# Mutating a minibinder against ribosomal-protein-alanine N-acetyltransferase

The target is ribosomal-protein-alanine N-acetyltransferase from Clostridia.

Target sequence: MSGTVELTTDRLILRRHQPEDAAVLFEILGSDPQMFEYSGWNPYQTKEKAAETIETFIKSYDDPHFYGWGIVNKGKLVGTIGAYDYDADKNQIEIGMSIDRASWGQGFATEALIVVLHYLTEDENIQAVTGWCASDNIGSLKAMEKAGMKRIRLEKEALTINHRMFDKLIFEYTS

Starting minibinder: PPTIQEEAGMDARQYDRVLKRLKRELRKAGLPFEPGNVERALQRLIEKEKDQPYLAELAELSPELIARLAAAIAETKRRRQ

Structure prediction before any mutation:
Amino acid sequence: MSGTVELTTDRLILRRHQPEDAAVLFEILGSDPQMFEYSGWNPYQTKEKAAETIETFIKSYDDPHFYGWGIVNKGKLVGTIGAYDYDADKNQIEIGMSIDRASWGQGFATEALIVVLHYLTEDENIQAVTGWCASDNIGSLKAMEKAGMKRIRLEKEALTINHRMFDKLIFEYTS
Amino acid sequence: PPTIQEEAGMDARQYDRVLKRLKRELRKAGLPFEPGNVERALQRLIEKEKDQPYLAELAELSPELIARLAAAIAETKRRRQ
Repeated sequence: MSGTVELTTDRLILRRHQPEDAAVLFEILGSDPQMFEYSGWNPYQTKEKAAETIETFIKSYDDPHFYGWGIVNKGKLVGTIGAYDYDADKNQIEIGMSIDRASWGQGFATEALIVVLHYLTEDENIQAVTGWCASDNIGSLKAMEKAGMKRIRLEKEALTINHRMFDKLIFEYTS
Repeated sequence: PPTIQEEAGMDARQYDRVLKRLKRELRKAGLPFEPGNVERALQRLIEKEKDQPYLAELAELSPELIARLAAAIAETKRRRQ
């Protein structure tokens, strides 16, 4: 297991976080209320919390089962993607991501998912990668489908976000 | 007023991860998904996972907030399939 190694696509660099990322993530993810619609709260809502979160990422990169990337396009940090909650019994991990709202509609979520799914399954020998979204989160569900993930389950009223209940759509990618 | 999830500083993904880990632990132990069992499992999860960036915020929870969070988790999840 190699953990968080740098990955590249035609337009993206997925790299380890660095201290300077905290201020950017506060600005693009933490201060935009529309980024909270399907997440409720996030660790970047204050500059102090963003810095603590990034410091924890940086401390974690020596773990060969830790997967936490910043997504960079044209030298600008536009989001995050990572995989977590590795289940050794099933050889399975969960993937999650957030893309800056100003960068939506350009296929960045799909492009990042494709390279990470390939890395996790082909290079890290993980058997399955799961993901989920609220059923109403059309952008997220389309990105996962376009990246080759299959919808495998609907869990009714499984999410409470901003005092509202949503169904949870669960996706899976297998090698 | 904030939800218990918001007061605990967890986004929906972190909450989902915590819930999955607690269900797995209690199922393996053969214990019912009740507030006391959930609270003890949550305390163990926090201790074991405090260095994980996706769960690091749990390390900052007060014992009172942990108890309230566990109670809310136990009640809400029992009503789901």

All structures and outcomes here are computed predictions, not experimental measurements.

## K77L

Binder K77, in helix 5, has no lasting contact with the target. What does K77L do?

The mutant is a better predicted binder and is carried forward. L77 also stays off the target, so no direct contact explains the gain. Elsewhere, binder Q5 and E6 gain hydrogen bonds to target T160 and H163, while binder T3 and A12 leave target H163 and S39, respectively.

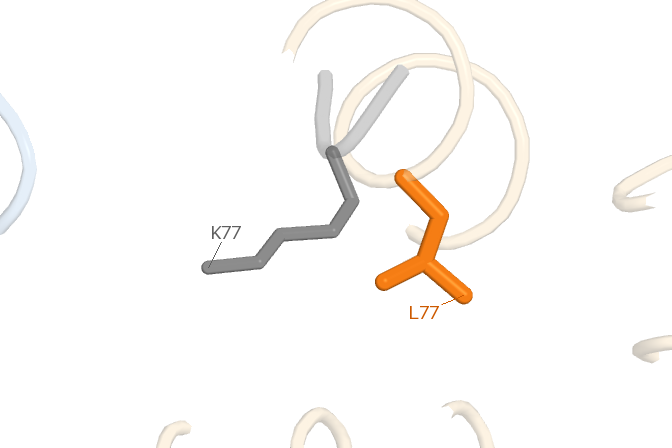
K77L, with the old side chain gray and the new one orange; target residues, blue in close-ups, are too distant to appear. Here and below, any dashes link polar atoms that lie close in one sampled model; the text follows the consensus of the predictions, so the two can differ.

## D16S and K20E

In helix 2, binder D16 hydrogen-bonds to target W132 and pairs with K168, but lies near like-charged E94, which binder K20 salt-bridges. How do D16S and K20E fare?

Predicted affinity is far lower, and no reliable pose emerges. Losing both salt bridges and pointing a glutamate at target E94 probably outweighs any relief of repulsion.

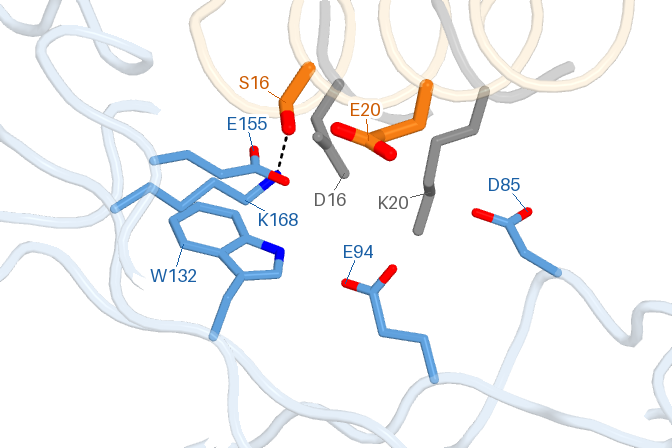
D16S and K20E with target D85, E94, W132 and K168.

## R13F and R17D

Binder R13 lies against target W41, Y84 and W132 and pairs with E94; binder R17 touches target Y84 and pairs with D85. What follows from R13F and R17D?

The mutant comes out far behind in the prediction, with its placement uncertain. Phenylalanine cannot replace arginine's polar bonds, and aspartate may repel target D85.

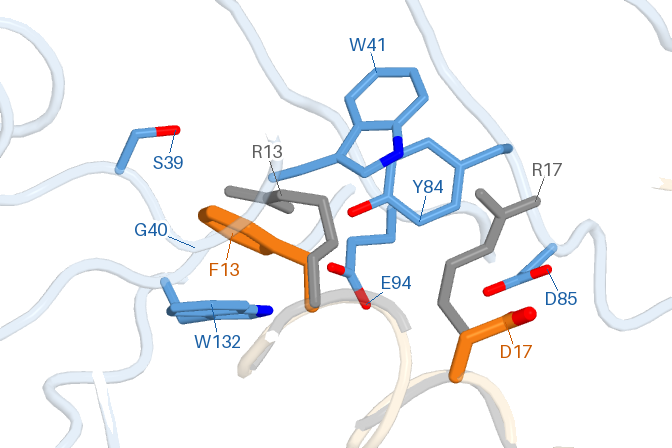
R13F and R17D with target W41, Y84, D85, E94 and W132.

## Q14T and R17Y

Binder Q14 grazes target G40, a helical turn from binder R17 and its salt bridge to target D85. What about Q14T with R17Y?

This pair outperforms the best design so far in silico and is kept. T14 brushes target W41, Y17 rests against target D85, and binder Y54 gains a hydrogen bond to the target's Y67 backbone. Binder R13 loses its bridge to target E94, so some charge pairs appear dispensable.

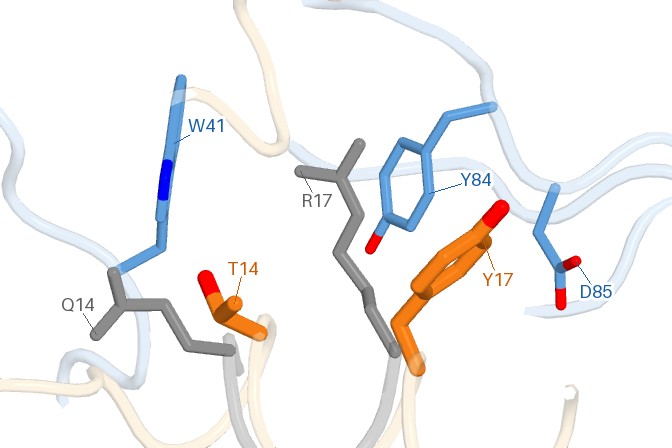
Q14T and R17Y with target W41, Y84 and D85.

## D11E and L55F

In the binder's loops, D11 touches target G40 and W41 and hydrogen-bonds to the N42 backbone, while L55 has no regular partner. Do D11E and L55F help or hurt?

Predicted affinity is higher, and both stay. E11 keeps the hydrogen bond and lies along target W41 and N42, while F55 reaches target Y84. Added aromatic packing may contribute, as may a new bridge from binder R21 to target D85, but neither mutation is tested alone.

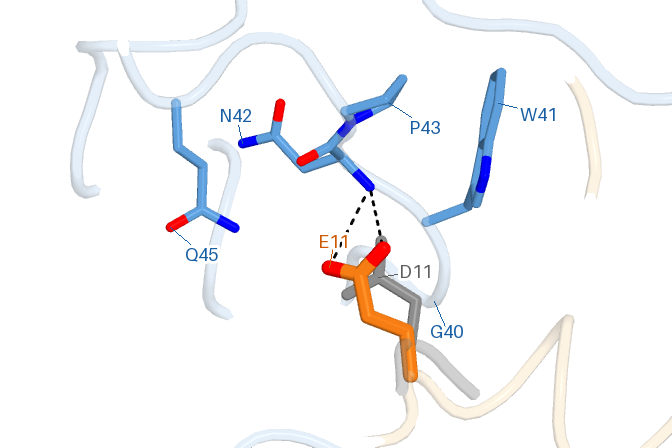
D11E with target G40, W41 and N42.

## E6D and R24F

Binder E6, in helix 1, touches target T160 and hydrogen-bonds to H163; binder R24 bridges target D85 and D87. What happens with E6D and R24F?

The result is a much poorer predicted binder without a dependable pose. Aspartate may be too short to reach target H163, and phenylalanine offers the acidic loop no charge.

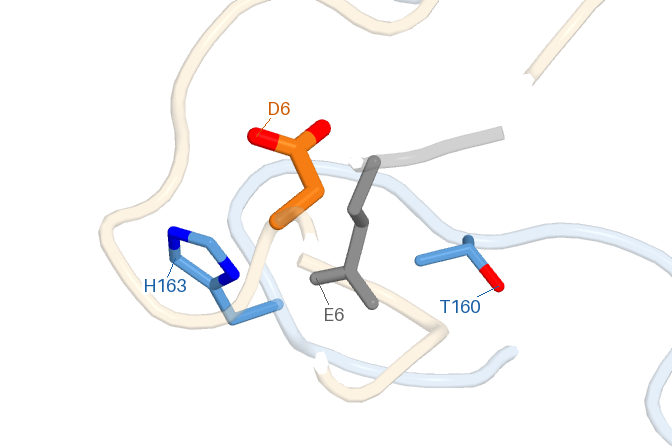
E6D with target T160 and H163.

## E6Q and R21V

E6Q neutralizes the binder's partner for target H163, and R21V replaces an arginine paired with target D85. Where does this mutant land?

It is far inferior by the score, and its binding mode is unresolved. Either lost charge could be responsible, as could valine's poor fit to helices.

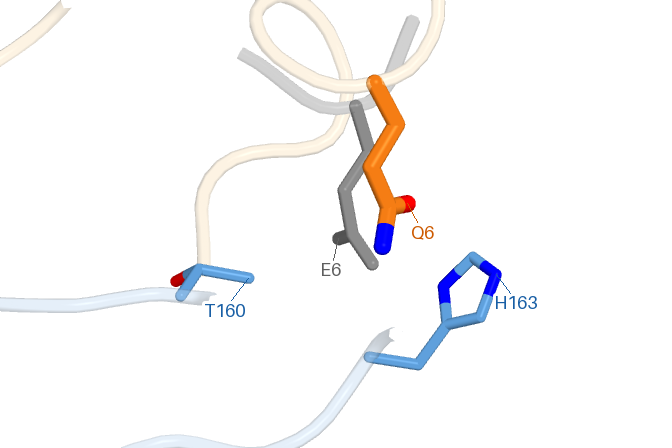
E6Q beside target T160 and H163.

## R13D and P53S

Binder R13 hydrogen-bonds to target G40 and Y84 amid aromatic rings, and binder P53 sits against target T56, F57 and F66. What do R13D and P53S bring?

The mutant badly underperforms in silico, yielding no trustworthy pose. A short acid near target E94 is probably a poor substitute for arginine; serine's share cannot be separated.

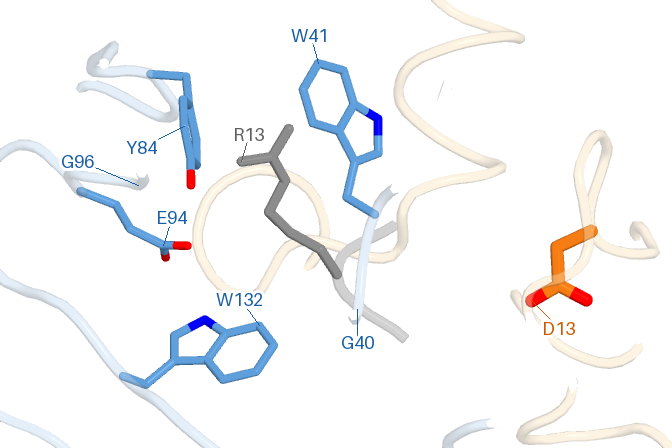
R13D with target W41, Y84, E94 and W132.

## R21F and Q52R

Binder R21 pairs with target D85, while binder loop residue Q52 skims target T56, S60 and F66. How do R21F and Q52R compare?

They come out far behind in the prediction. R52 gains a salt bridge to target D62, but F21 scarcely reaches target D85, and binder A12 and R13 lose their backbone bonds to target G40. The new bridge apparently cannot offset a loosened helix 2.

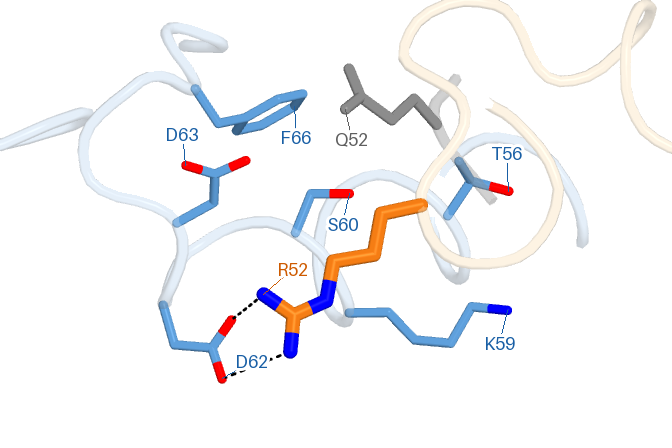
Q52R with target T56, S60, D62 and F66.

## Q5M

Binder Q5, in helix 1, hydrogen-bonds to the target's T160 backbone. What is the effect of Q5M alone?

Predicted affinity is much lower, with no convincing pose. Methionine is similar in size but lacks the amide, suggesting that the hydrogen bond matters.

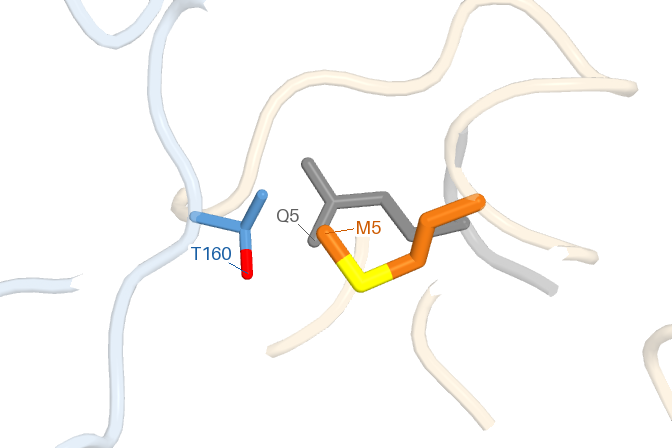
Q5M with target T160.

## Y17R and E34R

Binder Y17 rests on target D85, and binder loop residue E34 has no persistent target contact. What comes of Y17R with E34R?

This is a far poorer predicted binder. R17 touches target Y84, while binder R13 and F55 lose their packing there. Arginine may displace them, though E34R could also contribute.

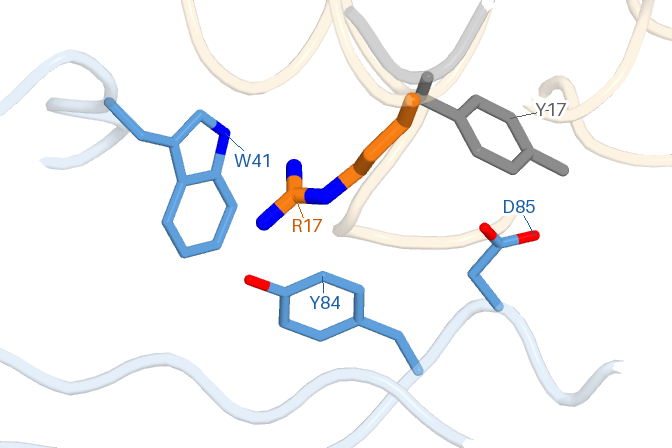
Y17R with target W41, Y84 and D85.

## Q52N and P53V

Binder Q52 only brushes the target, whereas its neighbor P53 meets target T56, F57 and F66. How does the design respond to Q52N and P53V?

It comes out ahead in the prediction and becomes the best design so far. N52 makes no consistent contact; V53 keeps proline's partners and adds target T53. Broader packing may help, but the mutations' effects are not separated.

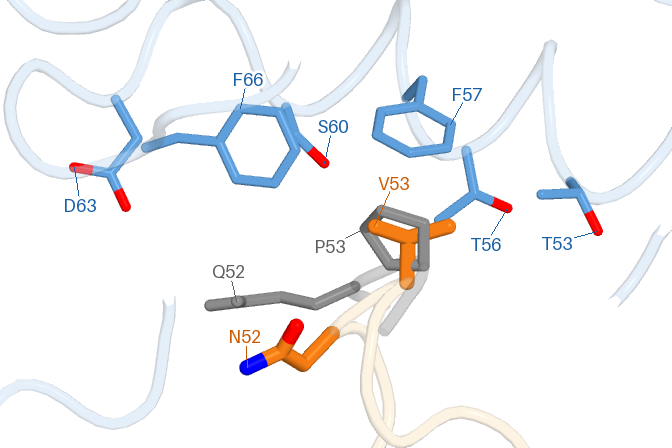
Q52N and P53V with target T53, T56, F57 and F66.

## Q5L

Binder Q5 still bonds to the target's T160 backbone. What does Q5L change?

The mutant is inferior by the score. L5 holds no target contact, and binder E6 slips off target T160. As with methionine, the missing amide is the likely cause.

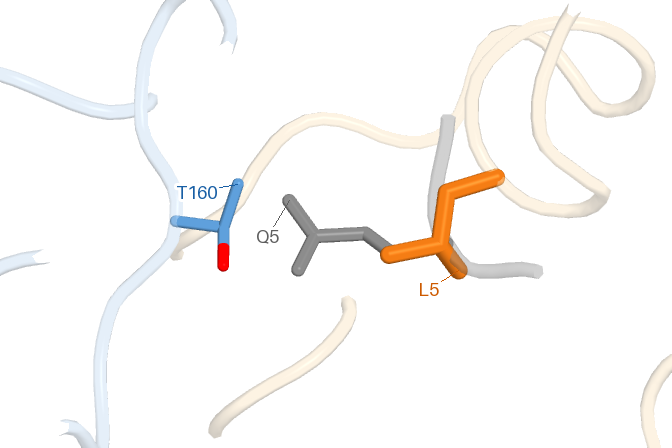
Q5L with target T160.

## R13P and K28A

Binder R13 contacts target W41, Y84 and W132 and bonds backbone to backbone with G40; binder K28 pairs with target D89. What results from R13P and K28A?

The mutant underperforms severely in silico and cannot be placed reliably. Proline lacks both a backbone hydrogen to donate and arginine's reach, and alanine forfeits a salt bridge; either could matter.

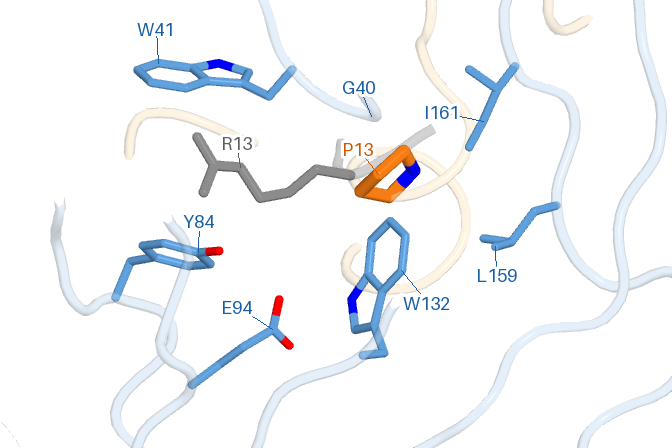
R13P with target G40, W41, Y84 and W132.

## E11S and V53G

Binder E11 lies along target W41 and N42, and binder V53 covers target T53, T56, F57 and F66. What if E11S and V53G shrink both?

Predicted affinity is about the same, and neither is adopted. S11 keeps the packing and hydrogen-bonds to the target's G40 backbone, while the backbones of binder G53 and G9 bond to target T56 and N42. These bonds may compensate for the lost valine.

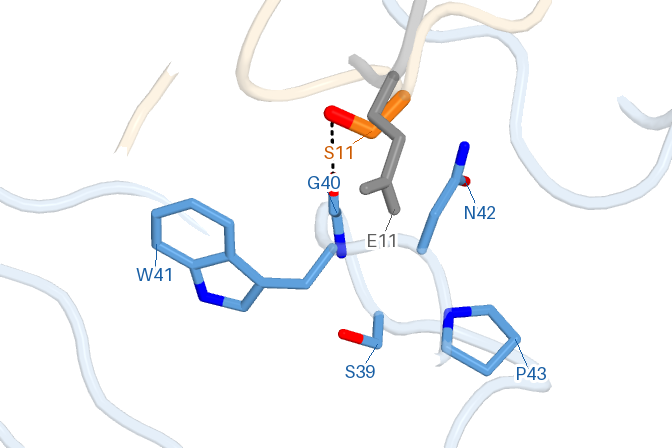
E11S with target G40, W41 and N42.

## The final design and what the target wants

The overall best design carries D11E, Q14T, R17Y, Q52N, P53V, L55F and K77L, and is a far better predicted binder than the start.

Final sequence: PPTIQEEAGMEARTYDYVLKRLKRELRKAGLPFEPGNVERALQRLIEKEKDNVYFAELAELSPELIARLAAAIAETLRRRQ

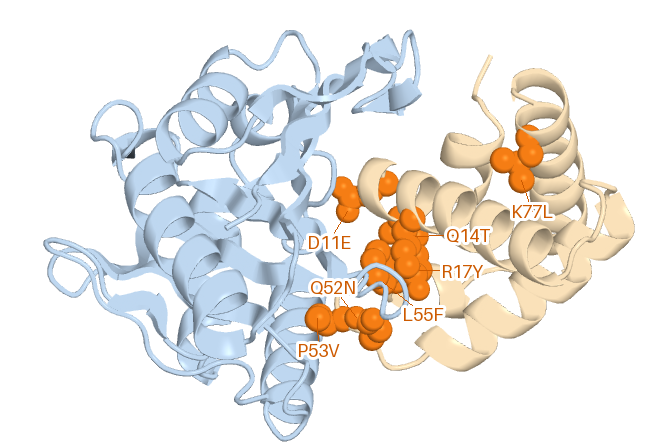
The final complex, with the target pale blue, the binder pale orange and mutated side chains as orange spheres.

The predictions favor a binder whose helix 2 sets R13 among target W41, Y84 and W132, bonds through its backbone to target G40, and pairs D16 with target K168. Positive binder residues K20, R21, R24 and K28 face the target's acidic D85, D87, D89 and E94. In helix 1, binder Q5 and E6 supply hydrogen bonds to target T160 and H163.

Aromatic side chains are favored at binder positions 17, 54 and 55, around target Y84 and D85, while binder positions 11 and 53 can tolerate small residues.

The predictions disfavor hydrophobic replacements for binder Q5, replacing R13, removing the positive charges at 20, 21 or 24, and adding acids opposite the acidic patch. Only the warning about Q5 rests on single mutations; the others are inferred from pairs.